# Tuning a minibinder against a Bacteroidota DUF6265 protein

The target is a DUF6265 domain-containing protein from Bacteroidota: MKKLFVIIAALLFTSQVYSQQNTSKEFEKLKWLCGTWKRSNSKPGQSGTETWVATSPAKLTGKGVTMRGTDTAFVEKLSIVIKGGDIFYVADVSGNPEPVYFKMTTITADGFVCENPEHDFPKKIAYQLIGSRINASISGNGKNIAYNFERLK

The starting design is an 84-residue minibinder: DKFKLLKYFIKYAFKNNLSDEDKKEIKEIFSKYSEKELKELYEFLNDKFFEYLKKSGDYFKVIYVFHQLYDILEFVIAEKEKEQ

Predicted starting complex, target first:
Amino acid sequence: MKKLFVIIAALLFTSQVYSQQNTSKEFEKLKWLCGTWKRSNSKPGQSGTETWVATSPAKLTGKGVTMRGTDTAFVEKLSIVIKGGDIFYVADVSGNPEPVYFKMTTITADGFVCENPEHDFPKKIAYQLIGSRINASISGNGKNIAYNFERLK
Amino acid sequence: DKFKLLKYFIKYAFKNNLSDEDKKEIKEIFSKYSEKELKELYEFLNDKFFEYLKKSGDYFKVIYVFHQLYDILEFVIAEKEKEQ
């Protein structure tokens, strides 16, 4: 009995450590997002930026800014975080009592897909890096809407 | 009346897709306005976009509601500009 418990505990410990290392490797693939990005397909009279900074080994902090002319009209707090062995895109909107979490379902060297099927819209957010540009989209409920970026810095 | 125009925008903003009949109706509604009036309608749409953005605090939902109306209004304005 004692030998079996020690073996089981060792297996559970090594499994936990291996899972954490794998998640950290996946998170590192997202570091290309860091920098400042200008929205490239804004409607006339609107503009915006998205800025990402690595604030810990397990967190990117993002900021979405929407401008009307020269005036800041809206600011969205964003983050990408490791939580419970998974990676989440998090939108913390000031008018919302709770942040919205989208779980990363695909991470590549130059892109990601994150999803929340319980959210009304969007249910899916996707970013694809192409050179100095991001092709991004939000989708759900039969709609797919592009919002693209160019790197500023 | 801005409320009458807002009812048209709200009517189409909640549709998943605009049918050919919807697009025809929208073009007919907007065809009676001058290029100047259509640009004024565009500024009204911007006012509502930012009003809803401030109230909801949810950029993606506001884009979802407004994107079809922006696309159609831009199309109608571009057609009017070609007529010059």

The site spans the target's strands and neighboring loops. It combines hydrophobic residues, including Phe74, Phe121, Pro122, Ile138 and Ile145, with charged ones such as Lys43, Arg68, Glu76 and Lys143. The binder meets it mainly through helices 3 and 4.

All structures and outcomes here come from computed predictions, not measurements. Each mutation is made on the best design so far and judged against it.

## 1. H67D

H67D is expected to strengthen the complex. On binder helix 4, both the old histidine and the new aspartate rest against target Ile145, so that contact does not explain the gain. A negative charge may suit the nearby target Lys43 and Lys143, although Asp67 shows no salt bridge here. The mutation is carried forward.

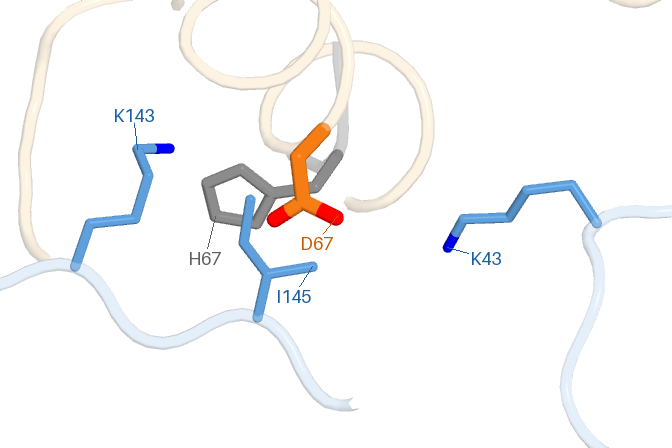
H67D, with the old side chain in gray, the new one in orange, and target Lys43, Lys143 and Ile145 in blue. In every panel, a dashed line is a polar contact in that particular model; a bond that most other predictions lack is treated as absent in the text.

## 2. Y64E

With Y64E, predicted binding drops sharply. Tyr64, on binder helix 4, lies against target Phe121 and Lys143 and has a backbone hydrogen bond with the lysine. With glutamate, the binder cannot be placed reliably, suggesting that this version depends on the ring's contacts. Tyr64 stays.

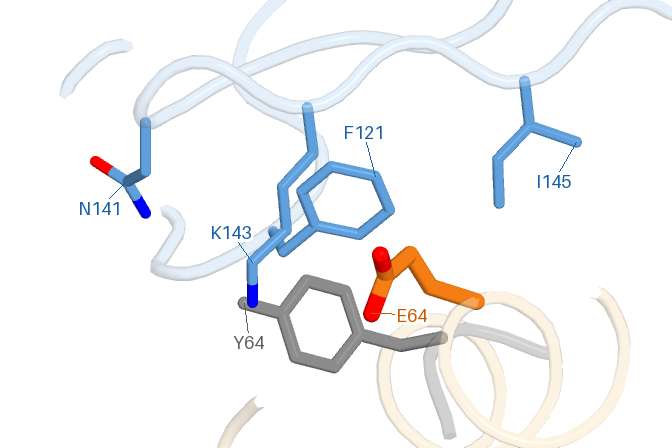
Y64E beside target Phe121, Asn141, Lys143 and Ile145.

## 3. F60E

For F60E, the computed verdict is strongly destabilizing. Phe60, also on binder helix 4, sits in a largely hydrophobic pocket formed by target Ala91, Phe102, His119, Pro122 and Ile138. The variant yields no trustworthy complex and is dropped. Burying a charge here, close to target Glu76, is probably costly.

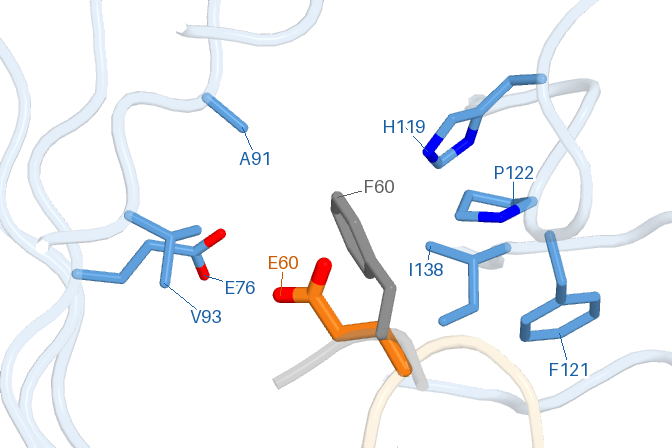
F60E laid onto the earlier design's pose, with target Glu76, Ala91, Val93, His119, Phe121, Pro122 and Ile138.

## 4. F60Y

If F60Y is tested, it should come out about level with the best design so far. The tyrosine fills much the same pocket, giving up target Phe102 while reaching Val93 and Phe121 and hydrogen bonding to Glu76. The pocket seems to accept a hydroxyl without rewarding it, so the binder keeps Phe60.

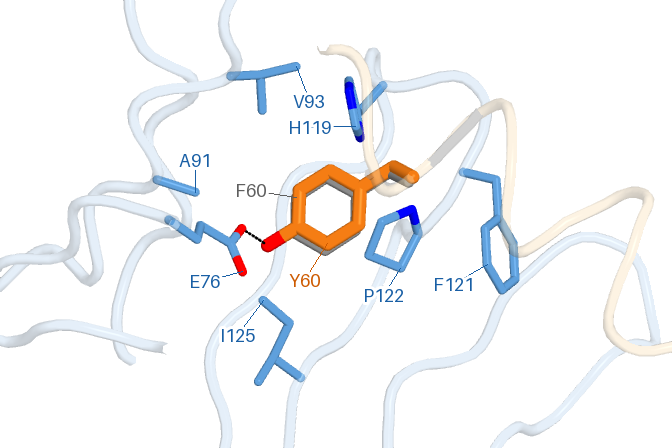
F60Y among target Glu76, Ala91, Val93, His119, Phe121, Pro122 and Ile125.

## 5. Y70R

With Y70R, predicted affinity decreases steeply. On binder helix 4, either side chain touches target Lys43 and hydrogen bonds to Gln46. Elsewhere, binder Tyr42 leaves target Pro44, and binder Asn46 loses its hydrogen bonds to target Pro44 and Gln46. Gains, including a salt bridge from binder Lys61 to target Asp120, do not compensate. A positive charge beside target Lys43 may unsettle this edge of the interface. Tyr70 is retained.

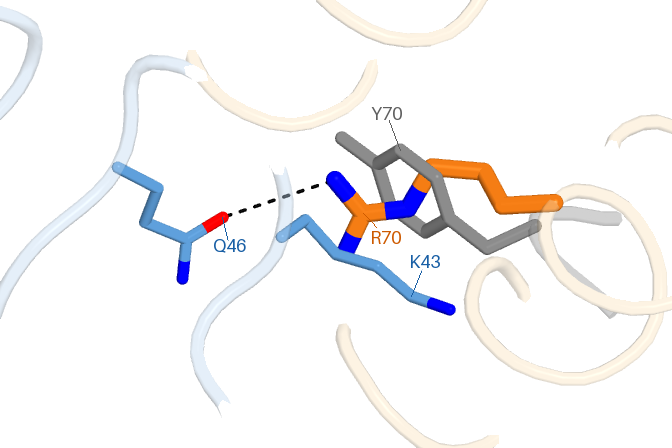
Y70R next to target Lys43 and Gln46.

## 6. D67Q

Per the model, D67Q probably lowers affinity. Glutamine preserves the contact with target Ile145 but removes the negative charge near the target's lysines, a plausible reason for the decline. Some packing also goes elsewhere, including that of binder Phe60 with target Phe102. Asp67 stays.

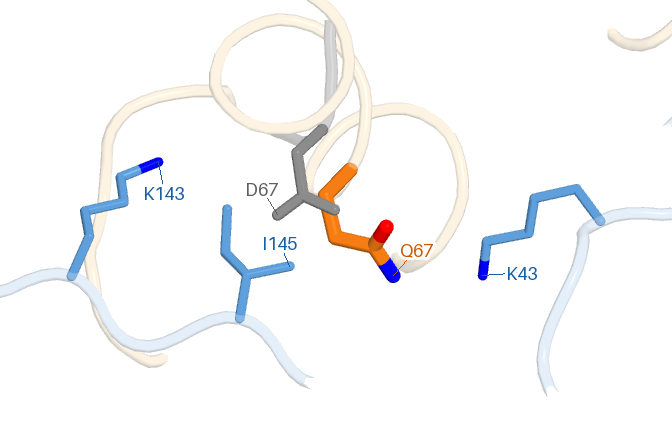
D67Q with target Lys43, Lys143 and Ile145.

## 7. F60W

F60W is expected to leave the strength of the complex about unchanged. Tryptophan holds most of phenylalanine's pocket contacts, trading target Ile138 for Phe121 and Ile125. There appears to be room for a larger aromatic ring but no clear benefit, and the mutation is not adopted.

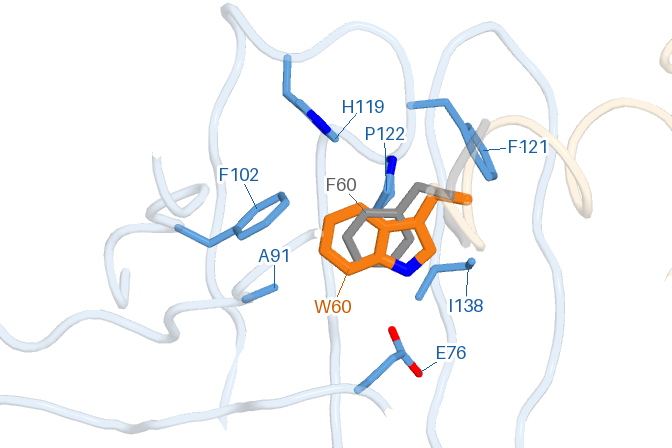
F60W among target Glu76, Ala91, Phe102, His119, Phe121, Pro122 and Ile138.

## 8. F60V

Given F60V, modelled binding drops. Valine touches target Phe121, Pro122 and Ile138 but falls short of Ala91, Phe102 and His119. Being hydrophobic is apparently not enough: the side chain also needs the size to span the pocket. The binder keeps Phe60.

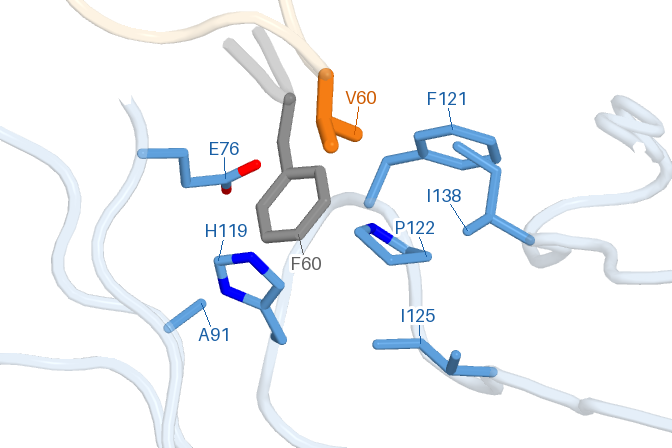
F60V with target Glu76, Ala91, His119, Phe121, Pro122, Ile125 and Ile138.

## 9. K61R

The predicted verdict on K61R is stabilizing. Lys61, on binder helix 4, has no consistent partner, and arginine only grazes target Asp120. Other binder residues gain packing: Tyr59 with target Val93, Phe60 with target Phe121, and Asp67 with target Lys143. Binder Asn46, meanwhile, loses its hydrogen bonds to the target. The benefit may come from how the helix settles, since the arginine's own contact explains little. K61R joins H67D in the best design so far.

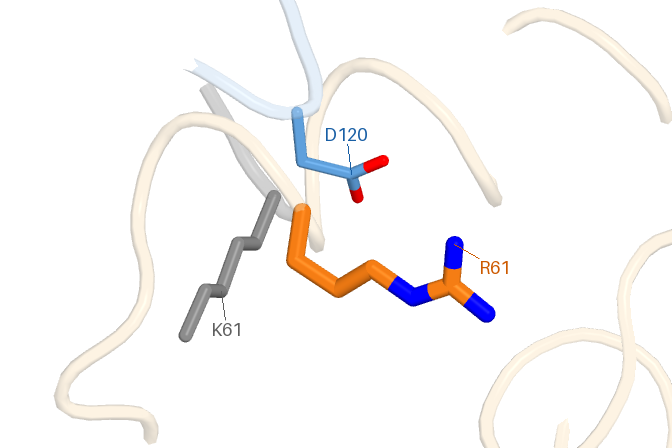
K61R near target Asp120.

## 10. Y64E

If Y64E is tested on the H67D/K61R background, it should come out far behind the best design so far. Binder Tyr64 still leans on target Phe121 and Lys143, and replacing it again leaves the binding geometry uncertain. Arg61 does not appear to make up for the missing ring, so the tyrosine stays.

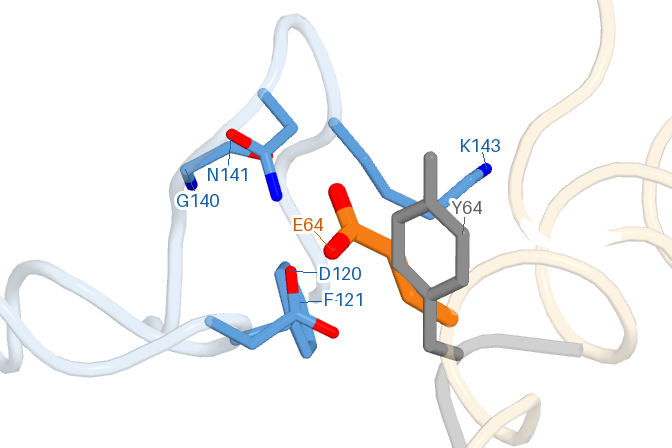
Y64E laid onto the earlier design's pose, with target Asp120, Phe121, Gly140, Asn141 and Lys143.

## 11. D58L

In the case of D58L, affinity is predicted to decrease greatly. Asp58, in the binder loop between helices 3 and 4, only brushes target Asn96, yet the leucine variant has no dependable placement. So faint a contact does not explain the loss. Aspartates often stabilize the start of a helix, which may be its role here, and it is kept.

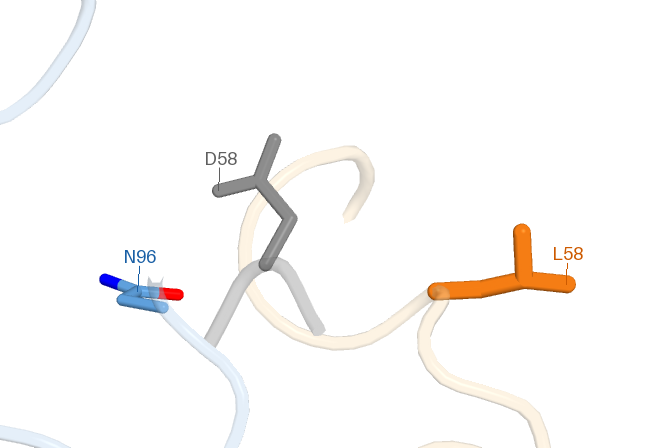
D58L laid onto the earlier design's pose, with target Asn96.

## 12. D67V

According to the model, D67V probably lowers affinity by a wide margin. Binder Asp67 now forms a salt bridge with target Lys143 while nestling against Ile145. Valine cannot pair with the lysine and is a poor helix former, either of which could explain why no convincing complex emerges. The mutation is discarded.

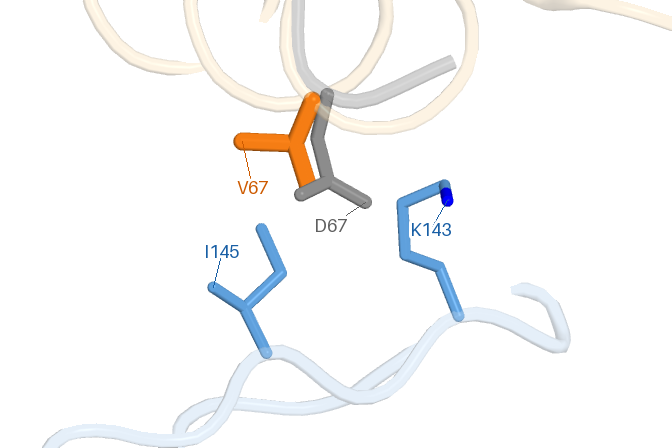
D67V laid onto the earlier design's pose, with target Lys143 and Ile145.

## 13. G57K

G57K is expected to make the complex stronger. In the binder loop before helix 4, glycine skims target Gly95 and Asn96, and lysine extends that light touch to Pro97. Firmer contacts appear elsewhere: binder Glu43 forms a salt bridge with target Arg68, binder Leu53 meets target Phe74, and binder Ser56 gains a backbone hydrogen bond with target Asn96. Replacing a flexible glycine may steady the loop and position its neighbors. The best design so far now carries G57K/K61R/H67D.

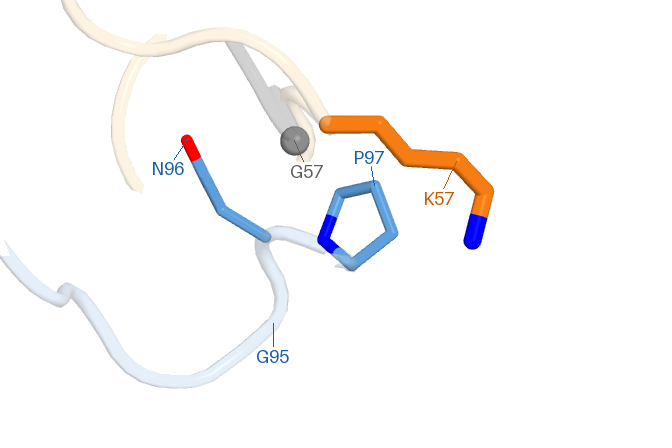
G57K alongside target Gly95, Asn96 and Pro97.

## 14. Y64E

With Y64E on this background, predicted binding stays about level. Glutamate keeps the tyrosine's contacts with target Phe121 and Lys143 and adds a salt bridge to the lysine, while binder Phe60 loses touch with target Phe121.

Only G57K separates this variant from design 10, so the loop mutation seems to make the binder less reliant on Tyr64. With no clear gain, Y64E is not carried forward.

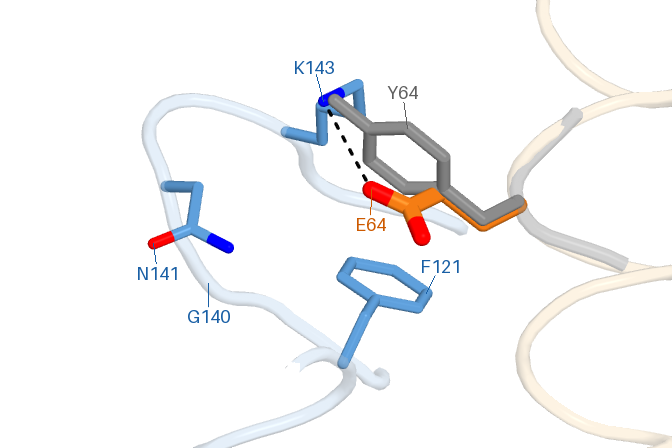
Y64E with target Phe121, Gly140, Asn141 and Lys143.

## 15. F60A

For F60A, the modelled verdict is severely destabilizing. Binder Phe60 reaches target Ala91, Val100, Phe102, His119, Phe121, Pro122 and Ile138, whereas alanine retains only Phe121. Binder Ser56 and Tyr59 also lose their backbone hydrogen bonds with target Asn96. Emptying the pocket likely loosens the adjacent loop too, and Phe60 stays.

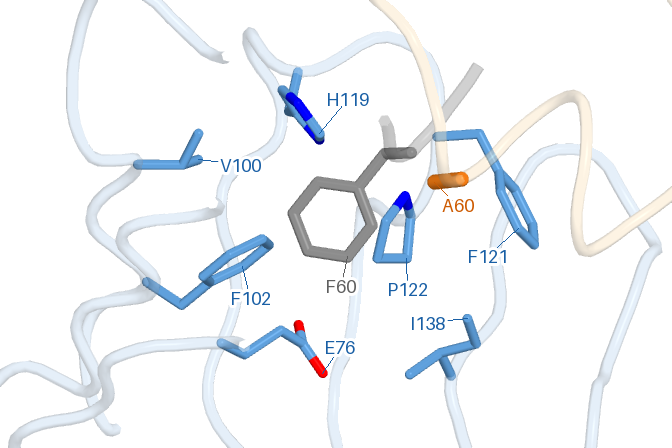
F60A among target Glu76, Val100, Phe102, His119, Phe121, Pro122 and Ile138.

## 16. D67N

If D67N is tested, it should finish far behind the best design so far. Asparagine still touches target Ile145 but loses both the packing and the salt bridge with Lys143. The backbone hydrogen bonds with target Asn96 also disappear. Because asparagine is nearly the same shape as aspartate, the comparison points to charge as the important feature, consistent with the poorer showing of histidine, glutamine and valine. Asp67 is retained.

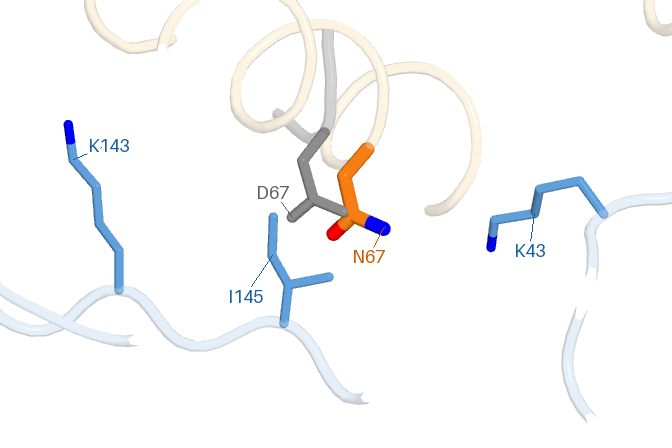
D67N beside target Lys43, Lys143 and Ile145.

## The final design

The best design overall is design 13, carrying G57K/K61R/H67D. It is predicted to bind far better than the starting design, and its interface is modelled with confidence.

Its sequence is: DKFKLLKYFIKYAFKNNLSDEDKKEIKEIFSKYSEKELKELYEFLNDKFFEYLKKSKDYFRVIYVFDQLYDILEFVIAEKEKEQ

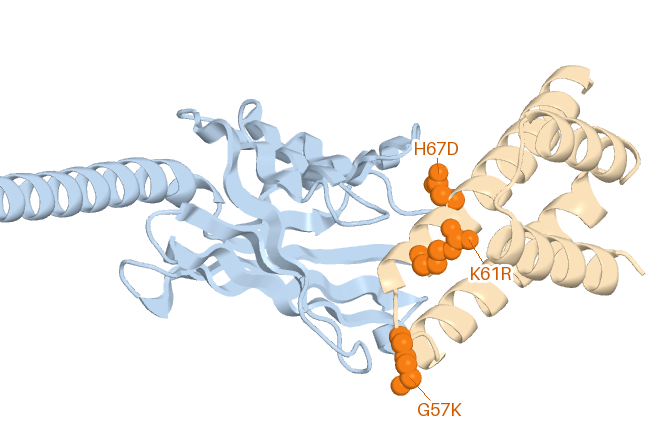
The whole final complex, with the target in pale blue, the binder in pale orange and the G57K/K61R/H67D side chains as orange spheres.

## What this target wants from a binder

The predictions favor a large aromatic side chain at binder position 60, filling the pocket around target Phe102, His119 and Pro122. Phenylalanine, tyrosine and tryptophan fare about equally, while smaller or acidic residues are best avoided. At binder position 67, they favor aspartate facing target Lys143 over every alternative tried.

Binder Tyr70, beside target Lys43, is strongly preferred to arginine. Binder Tyr64 is the safer choice against target Phe121 and Lys143, since glutamate is tolerated only with Lys57 present.

Residues with little direct contact matter too. The predictions favor Lys57 over glycine, Asp58 over leucine and Arg61 over lysine, possibly because they shape the binder's loop and the start of helix 4.

Around these positions, binder Phe50, Leu53 and Tyr59 cover the target's strands, while binder Glu43, Asp47, Asp71 and Glu74 pair with target Arg68, Lys143 and Lys43. No mutation probes those binder residues, but they fit the predicted pattern of hydrophobic anchors surrounded by acidic partners for the target's positive charges.